Side-chain replacements in a minibinder against carbon monoxide dehydrogenase subunit G

A protein surface that places flexible methionines and other nonpolar groups beside charged side chains poses a mixed chemical problem: covering the former releases water favorably, whereas stripping water from the latter carries a cost. Carbon monoxide dehydrogenase subunit G from Polaribacter presented such a site to a 63-residue helical minibinder. All structures and outcomes described here were computed, and none was tested experimentally.

Target sequence: MNITGNKVVIDKSQEELFNFFSDLNNFEKIMPENTQKFEVDGDSFLFSLPGMPEIRLVLKEKTEFSNITLGAASSKLSFALAADIVKIEDTKSEVSLNFNGDFNPMMAMMVKKPLSKFVDTLTENISKL

Starting binder sequence: NEEEEEEELLKEAFALIEELRERGNEKGARIAVYVAFKLAQGEGEIEYIKRMIKVVRKLLKEQ

The predicted pose of the binder on its target:
Amino acid sequence: MNITGNKVVIDKSQEELFNFFSDLNNFEKIMPENTQKFEVDGDSFLFSLPGMPEIRLVLKEKTEFSNITLGAASSKLSFALAADIVKIEDTKSEVSLNFNGDFNPMMAMMVKKPLSKFVDTLTENISKL
Amino acid sequence: NEEEEEEELLKEAFALIEELRERGNEKGARIAVYVAFKLAQGEGEIEYIKRMIKVVRKLLKEQ
Repeated sequence: MNITGNKVVIDKSQEELFNFFSDLNNFEKIMPENTQKFEVDGDSFLFSLPGMPEIRLVLKEKTEFSNITLGAASSKLSFALAADIVKIEDTKSEVSLNFNGDFNPMMAMMVKKPLSKFVDTLTENISKL
Repeated sequence: NEEEEEEELLKEAFALIEELRERGNEKGARIAVYVAFKLAQGEGEIEYIKRMIKVVRKLLKEQ
């Protein structure tokens, strides 16, 4: 399963956006309005959306200042949400999100639509920063 | 230990998903998927998860 959001251009530096995504408390600012649960715990956050179970994303990798990758909390699941930040100008950057995961077919069926909307909404909210 | 118990419950949840899907029980299969996600991420209390698995087993028997 692979979900890629639209590329959006933001009037912020690459470093500003990298720092924004590096602080998981900031994800609350871009979550969908229909988010049922959002809880930060250290380098992770747990969220839930209508129609799917809770998902925990854990900070896995940071590459200054171009990428932040969040991933599954355990080896029993394989998924990741990545933010790619491309510098356009000193105070203008392009952001794109990608969610990928290997799920059991029934699990994939249950979460694909909510996660696709999640990525789209995060992307839209990021464009408004 | 608790981690080993969780792993065995996860294997059971996956087996229940497959059997319920094969029998056409979409409701039961969806509940088993919720259980599998909770177990795989270590979310929720083990006793609550065991009760949910009992519910899924009952749905399988009602076929």

Each round applied one or more replacements to the best binder so far, termed the parent, and compared the variant with it. Replacements always refer to binder residues.

In round 1, L10Y/Q41Y was expected to weaken binding. It placed a large aromatic side chain on each of helices 1 and 2. Neither the starting design nor the variant could be positioned reliably on the target, so no contact accounted for the decline, and the starting design remained the parent.

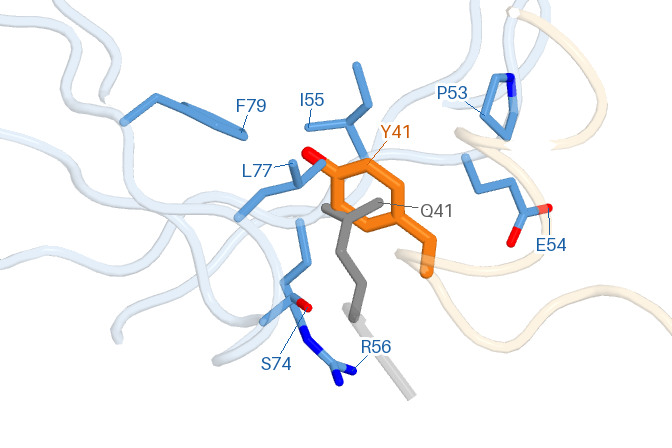
Binder replacement Q41Y is shown with the old side chain in gray, the new one in orange, and target residues including E54, I55, R56 and L77 in blue. Only one of the repeated predictions is pictured each time, with dashes for its possible hydrogen bonds; the text follows the consensus of the predictions, so the two can differ.

In round 2, due to Q41I, the predicted interaction was undermined. The binding geometry remained uncertain, but this single replacement suggested that a branched hydrocarbon was a poor substitute for the flexible amide at this helix 2 position. Glutamine was retained.

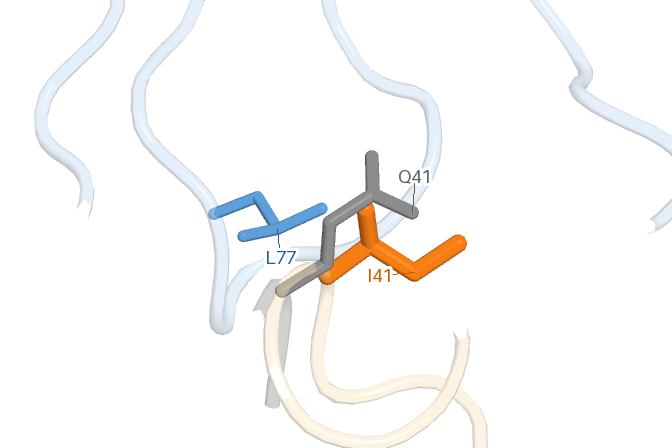
Q41I is shown near target L77, with the old binder superimposed on the new pose.

In round 3, variant R30M behaved in the prediction as a binder roughly equivalent to the parent. Removing a positive charge from helix 2 while keeping a long side chain produced no dependable pose, and the replacement was not adopted.

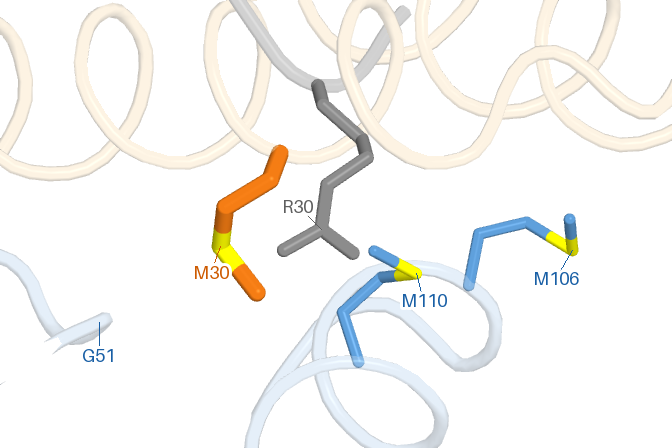
R30M is shown with target G51, M106 and M110.

Relative to the parent, E6H in round 4 did not appreciably alter the modelled association. An imidazole took the place of a carboxylate on helix 1, with no trustworthy contacts to compare, and the parent was kept.

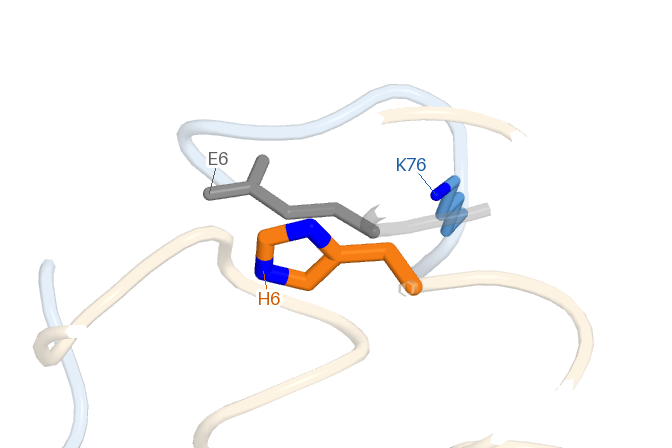
E6H is shown beside target K76.

The point to note about F14S/A29L, in round 5, was that it weakened the predicted interaction. Helix 1 lost an aromatic ring while helix 2 gained bulk. Either could have disturbed packing, but the unresolved complex offered no explanation, and both were discarded.

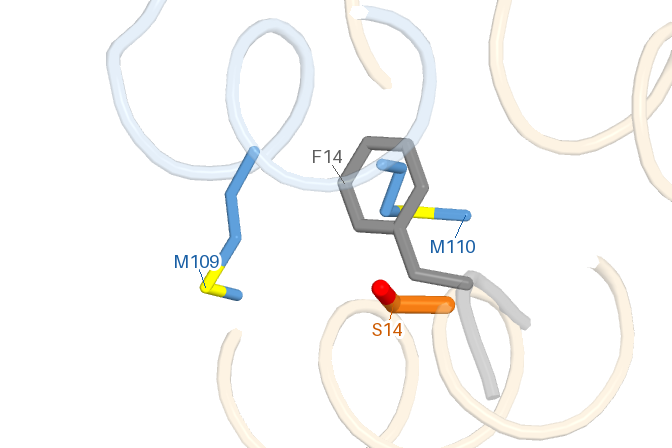
F14S is shown with target M109 and M110, with the old binder overlaid on the new pose.

In round 6, E6R was expected to leave binding about as it was. The placement of the binder stayed ambiguous and the parent was unchanged. Together with E6H, this reversal suggested that charge at binder position 6 was not what limited the starting design.

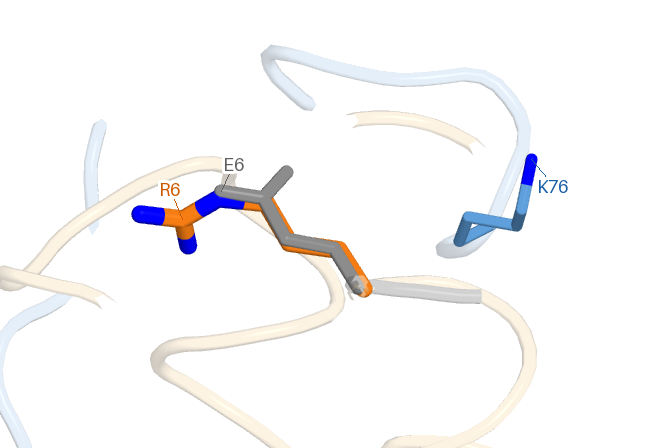
E6R is shown beside target K76.

In round 7, due to V33A/L39M, the computed interaction was undermined. On helix 2, a valine was shortened and a leucine gave way to a more flexible chain. With no reliable geometry, the loss could not be traced to either replacement, and neither was kept.

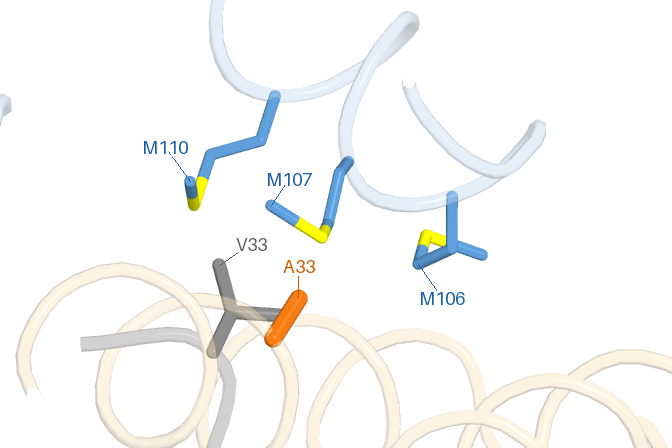
V33A is shown with target M106, M107 and M110.

In round 8, variant E6T/E26F behaved as an improved binder in the prediction, and a well-defined pose appeared for the first time. Binder T6, on helix 1, made no persistent target contact, while F26, on helix 2, only grazed target M106. Exchanging a carboxylate for an aromatic ring plausibly suited this methionine-rich region, but such sparse contact did not fully explain the gain, and neither replacement was tested alone. The variant became the parent.

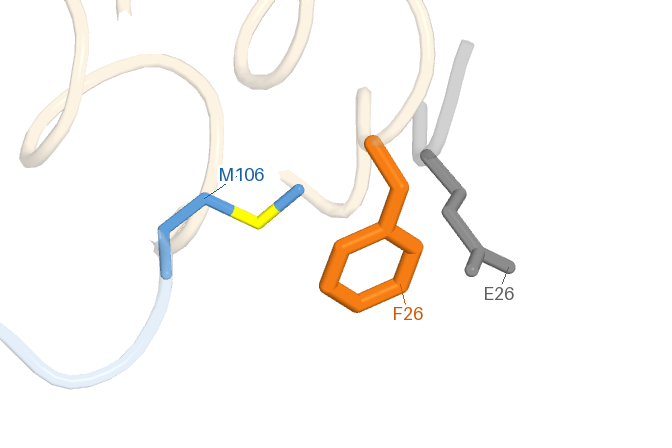
E26F is shown next to target M106.

Relative to the parent, E43D in round 9 strengthened the modelled association. In the binder loop, E43 had rested against target L46 and formed a salt bridge with target R56, but it also lay near the like charge of target E54. Aspartate, one methylene shorter, preserved the favorable contacts without that close approach, and binder Q41 gained packing against target A73. Relief of charge repulsion was a likely reason for the improvement, and D43 was carried forward.

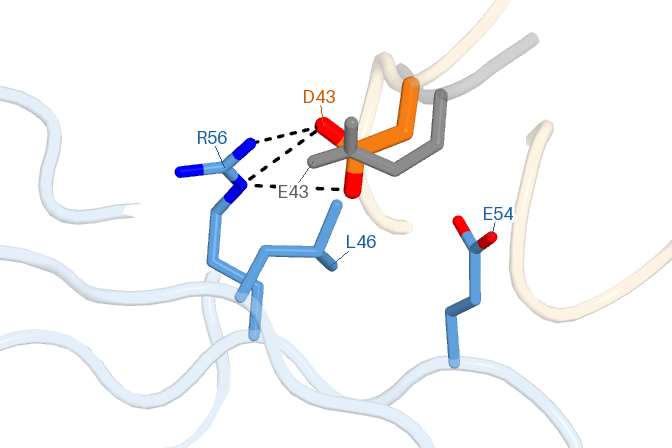
E43D is shown among target L46, E54 and R56.

The main finding for A36Q/K38Q/A40E/Q41W, in round 10, was that it greatly weakened the predicted interaction, leaving no credible pose. Along helix 2 of the parent, A36 had brushed target M107, K38 had paired with target E54, and A40 had lain against target L77 with a backbone hydrogen bond to target S74. Binder Q41 had hydrogen-bonded to the backbone of target E54 and R56 while contacting target I55, R56, A73 and L77. Loss of the salt bridge, loss of the amide, or crowding where the alanines had been could each have contributed. The set was rejected.

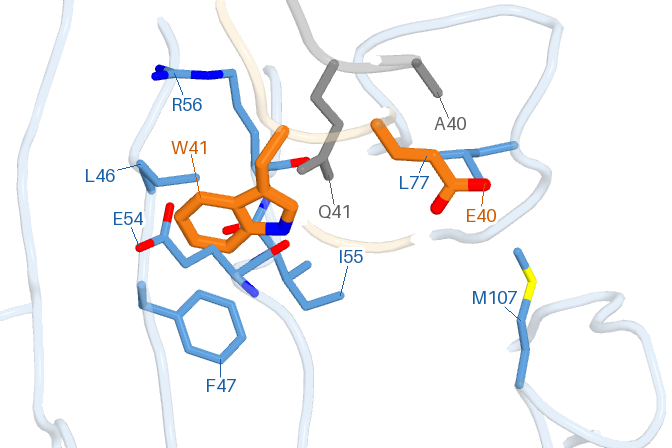
Q41W and A40E are shown on the earlier design's pose, with target residues including E54, I55, R56 and L77.

In round 11, L10I/F14A/F26A/F37L was expected to weaken binding severely. On helix 1, L10 had packed against target K76 and F14 against target M107. On helix 2, F26 had by then settled against target M106 and M109, and F37 had been surrounded by target P53, I55, L77, F103 and M107. Removing the three aromatic rings probably sacrificed too much nonpolar contact, although their shares could not be separated. The variant lacked a defined pose and was dropped.

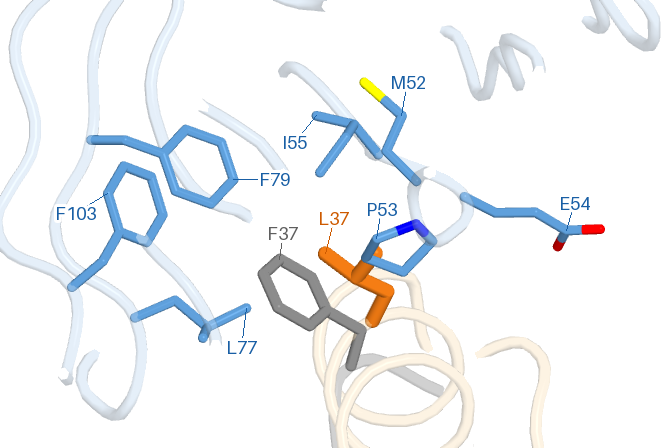
F37L is shown on the earlier design's pose, with target residues including P53, I55, L77 and F103.

In round 12, due to R30Y/F37L, the modelled interaction was badly undermined and the pose became uncertain. Binder R30 had donated a hydrogen bond to the backbone of target G51 and stretched along target M106 and M110, an arrangement that a rigid tyrosine might not reproduce. The recurrence of F37L in a large loss suggested that leucine underfilled the space occupied by the ring, though it was never tested alone. The parent was retained.

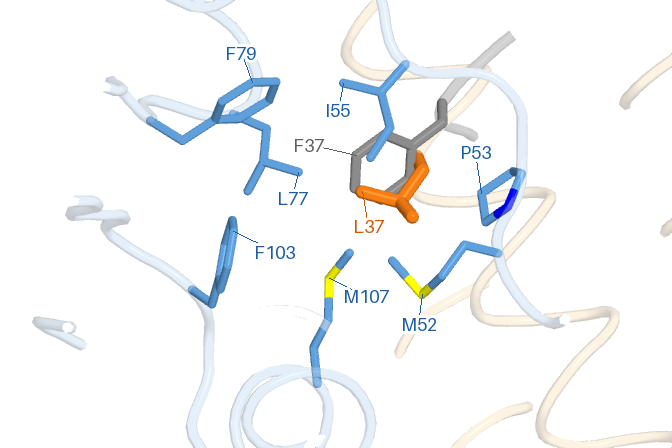
F37L is shown with target residues including P53, I55, L77, F103 and M107.

In round 13, variant R21K/V33Q behaved computationally as a severely compromised binder that could no longer be placed with confidence. On helix 1, R21 had leaned on target P105 and M106, and on helix 2, V33 had sat among target M106, M107 and M110. Lysine conserved the charge, so forcing a polar amide into the methionine cluster seemed the likelier cause, without being proven. Neither replacement was kept.

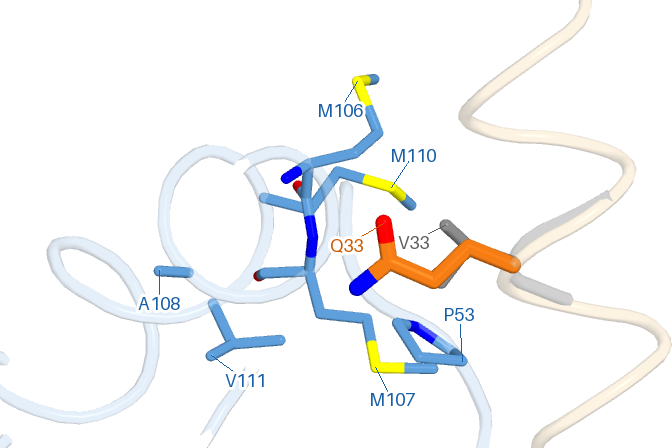
V33Q is shown on the earlier design's pose, with target residues including M106, M107 and M110.

Relative to the parent, Y34N in round 14 strengthened the predicted association. The helix 2 tyrosine had contacted target M52, P53 and M110, whereas asparagine touched only P53. Reduced packing did not itself explain a gain, although the smaller residue may have let the helix sit more comfortably against this target loop. N34 was carried forward.

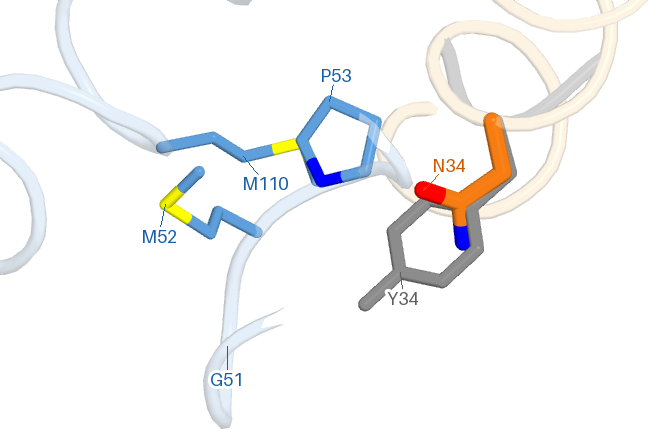
Y34N is shown with target G51, M52, P53 and M110.

The point to note about F14Y/R21V/R30M/A36V, in round 15, was that it strengthened the computed interaction. On helix 1, Y14 kept the aromatic contact with target M107 and added target N104, while V21 met target M106, M109 and M110 where arginine had met P105 and M106. On helix 2, R30 had by then contacted only target M110, and M30 reached target M52 as well. Binder V36 turned a glancing contact with target M107 into full packing.

Elsewhere, binder E3 gained a salt bridge with target K76, and binder T6 came to rest against the same lysine. Binder F26 shifted from target M106 and M109 to M110, and binder A29 lost contact with target M106. A better nonpolar match to the methionines was a reasonable inference, but the credit belonged to the set, since R30M alone had made little difference in the starting design. All four replacements entered the parent.

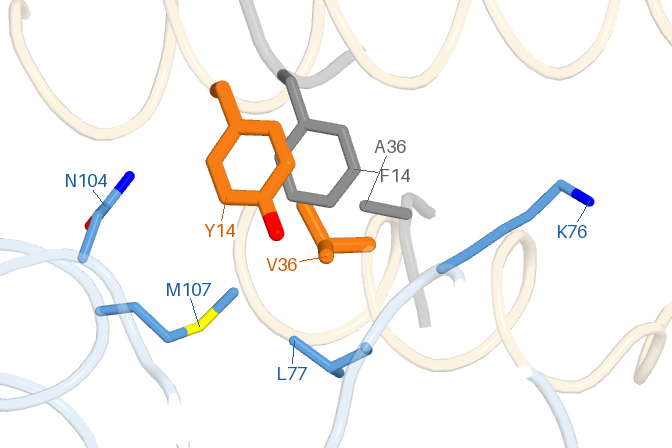
F14Y and A36V are shown with target K76, L77, N104 and M107.

In round 16, V21I/L39Q/A40S/Q41M was expected to weaken binding sharply, and no reliable pose remained. In the parent, V21 had packed against target M106, M109 and M110, and L39 had skimmed target K76. Binder A40 had fitted against target K76 and L77 while keeping its backbone bond to target S74. Methionine could not reproduce the hydrogen bonds from binder Q41 to the backbone of target E54 and R56, a plausible cause, though added polarity at positions 39 and 40 or bulk at 21 might also have mattered. The set was discarded.

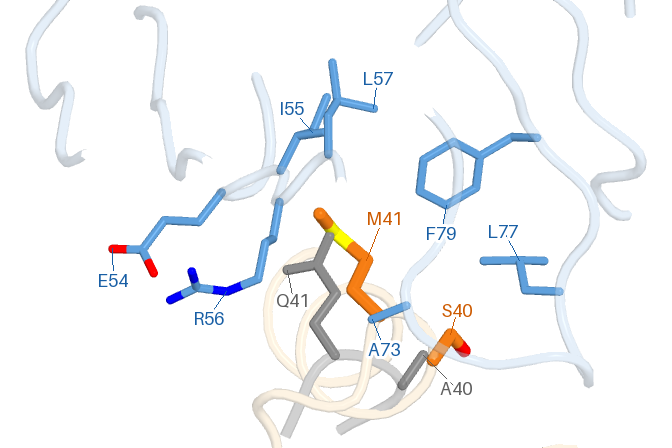
Q41M and A40S are shown with target residues including E54, I55, R56, A73 and L77.

In round 17, due to L39V, the predicted interaction was undermined. Leucine had only lightly touched target K76, valine made no consistent contact, and binder D43 lost its packing against target L46. A β-branched residue at this point in helix 2 may have disturbed the nearby loop, which would make the effect indirect. Leucine was retained.

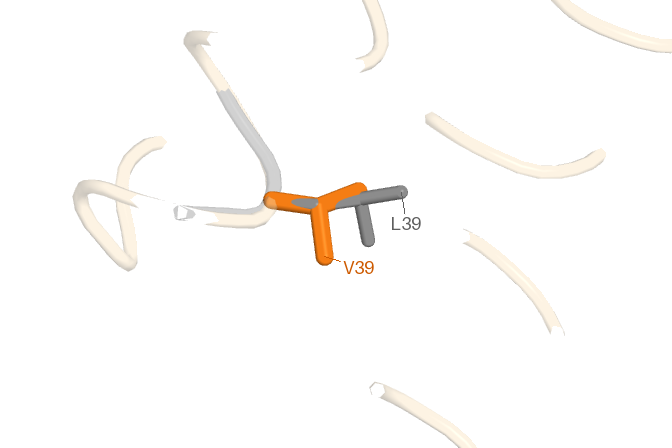
L39V is shown with no target residue near enough to be drawn.

The best design overall was therefore that of round 15, which carried E6T/F14Y/R21V/E26F/R30M/Y34N/A36V/E43D. It was predicted to bind far better than the starting design, with a confidently modelled interface.

Final binder sequence: NEEEETEELLKEAYALIEELVERGNFKGAMIAVNVVFKLAQGDGEIEYIKRMIKVVRKLLKEQ

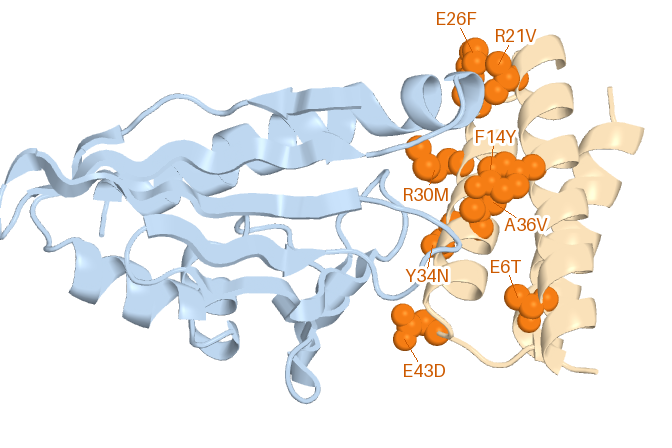
The final complex is shown with the target in pale blue, the binder in pale orange, and side chains that differ from the start as orange spheres.

Taken together, the predictions favored a nonpolar binder face over target M106, M107, M109 and M110. It comprised aliphatic I17, V21, A29, V33 and V36, aromatic Y14 and F26, and flexible M30, which also reached target M52. Beside it they favored a large aromatic residue, binder F37, against target P53, I55, L77, F79, F103 and M107, and a small one, binder A40, near target S74, K76 and L77. These preferences rested on grouped replacements or on the final contacts alone.

Around that face, the predictions favored polar side chains of suitable length. The binder amides N34 and Q41 hydrogen-bonded to the target backbone in the final design, both at E54 and Q41 also at R56. Binder E3, K38 and D43 complemented the charges of target K76, E54 and R56, respectively, while binder T6 and L10 packed along K76. The predictions disfavored tyrosine relative to asparagine at binder position 34, valine at 39, and the longer acid at 43. They also disfavored every variant that replaced binder Q41, removed the ring at 14 or 37, altered V33, or placed a polar side chain at 36 or 40.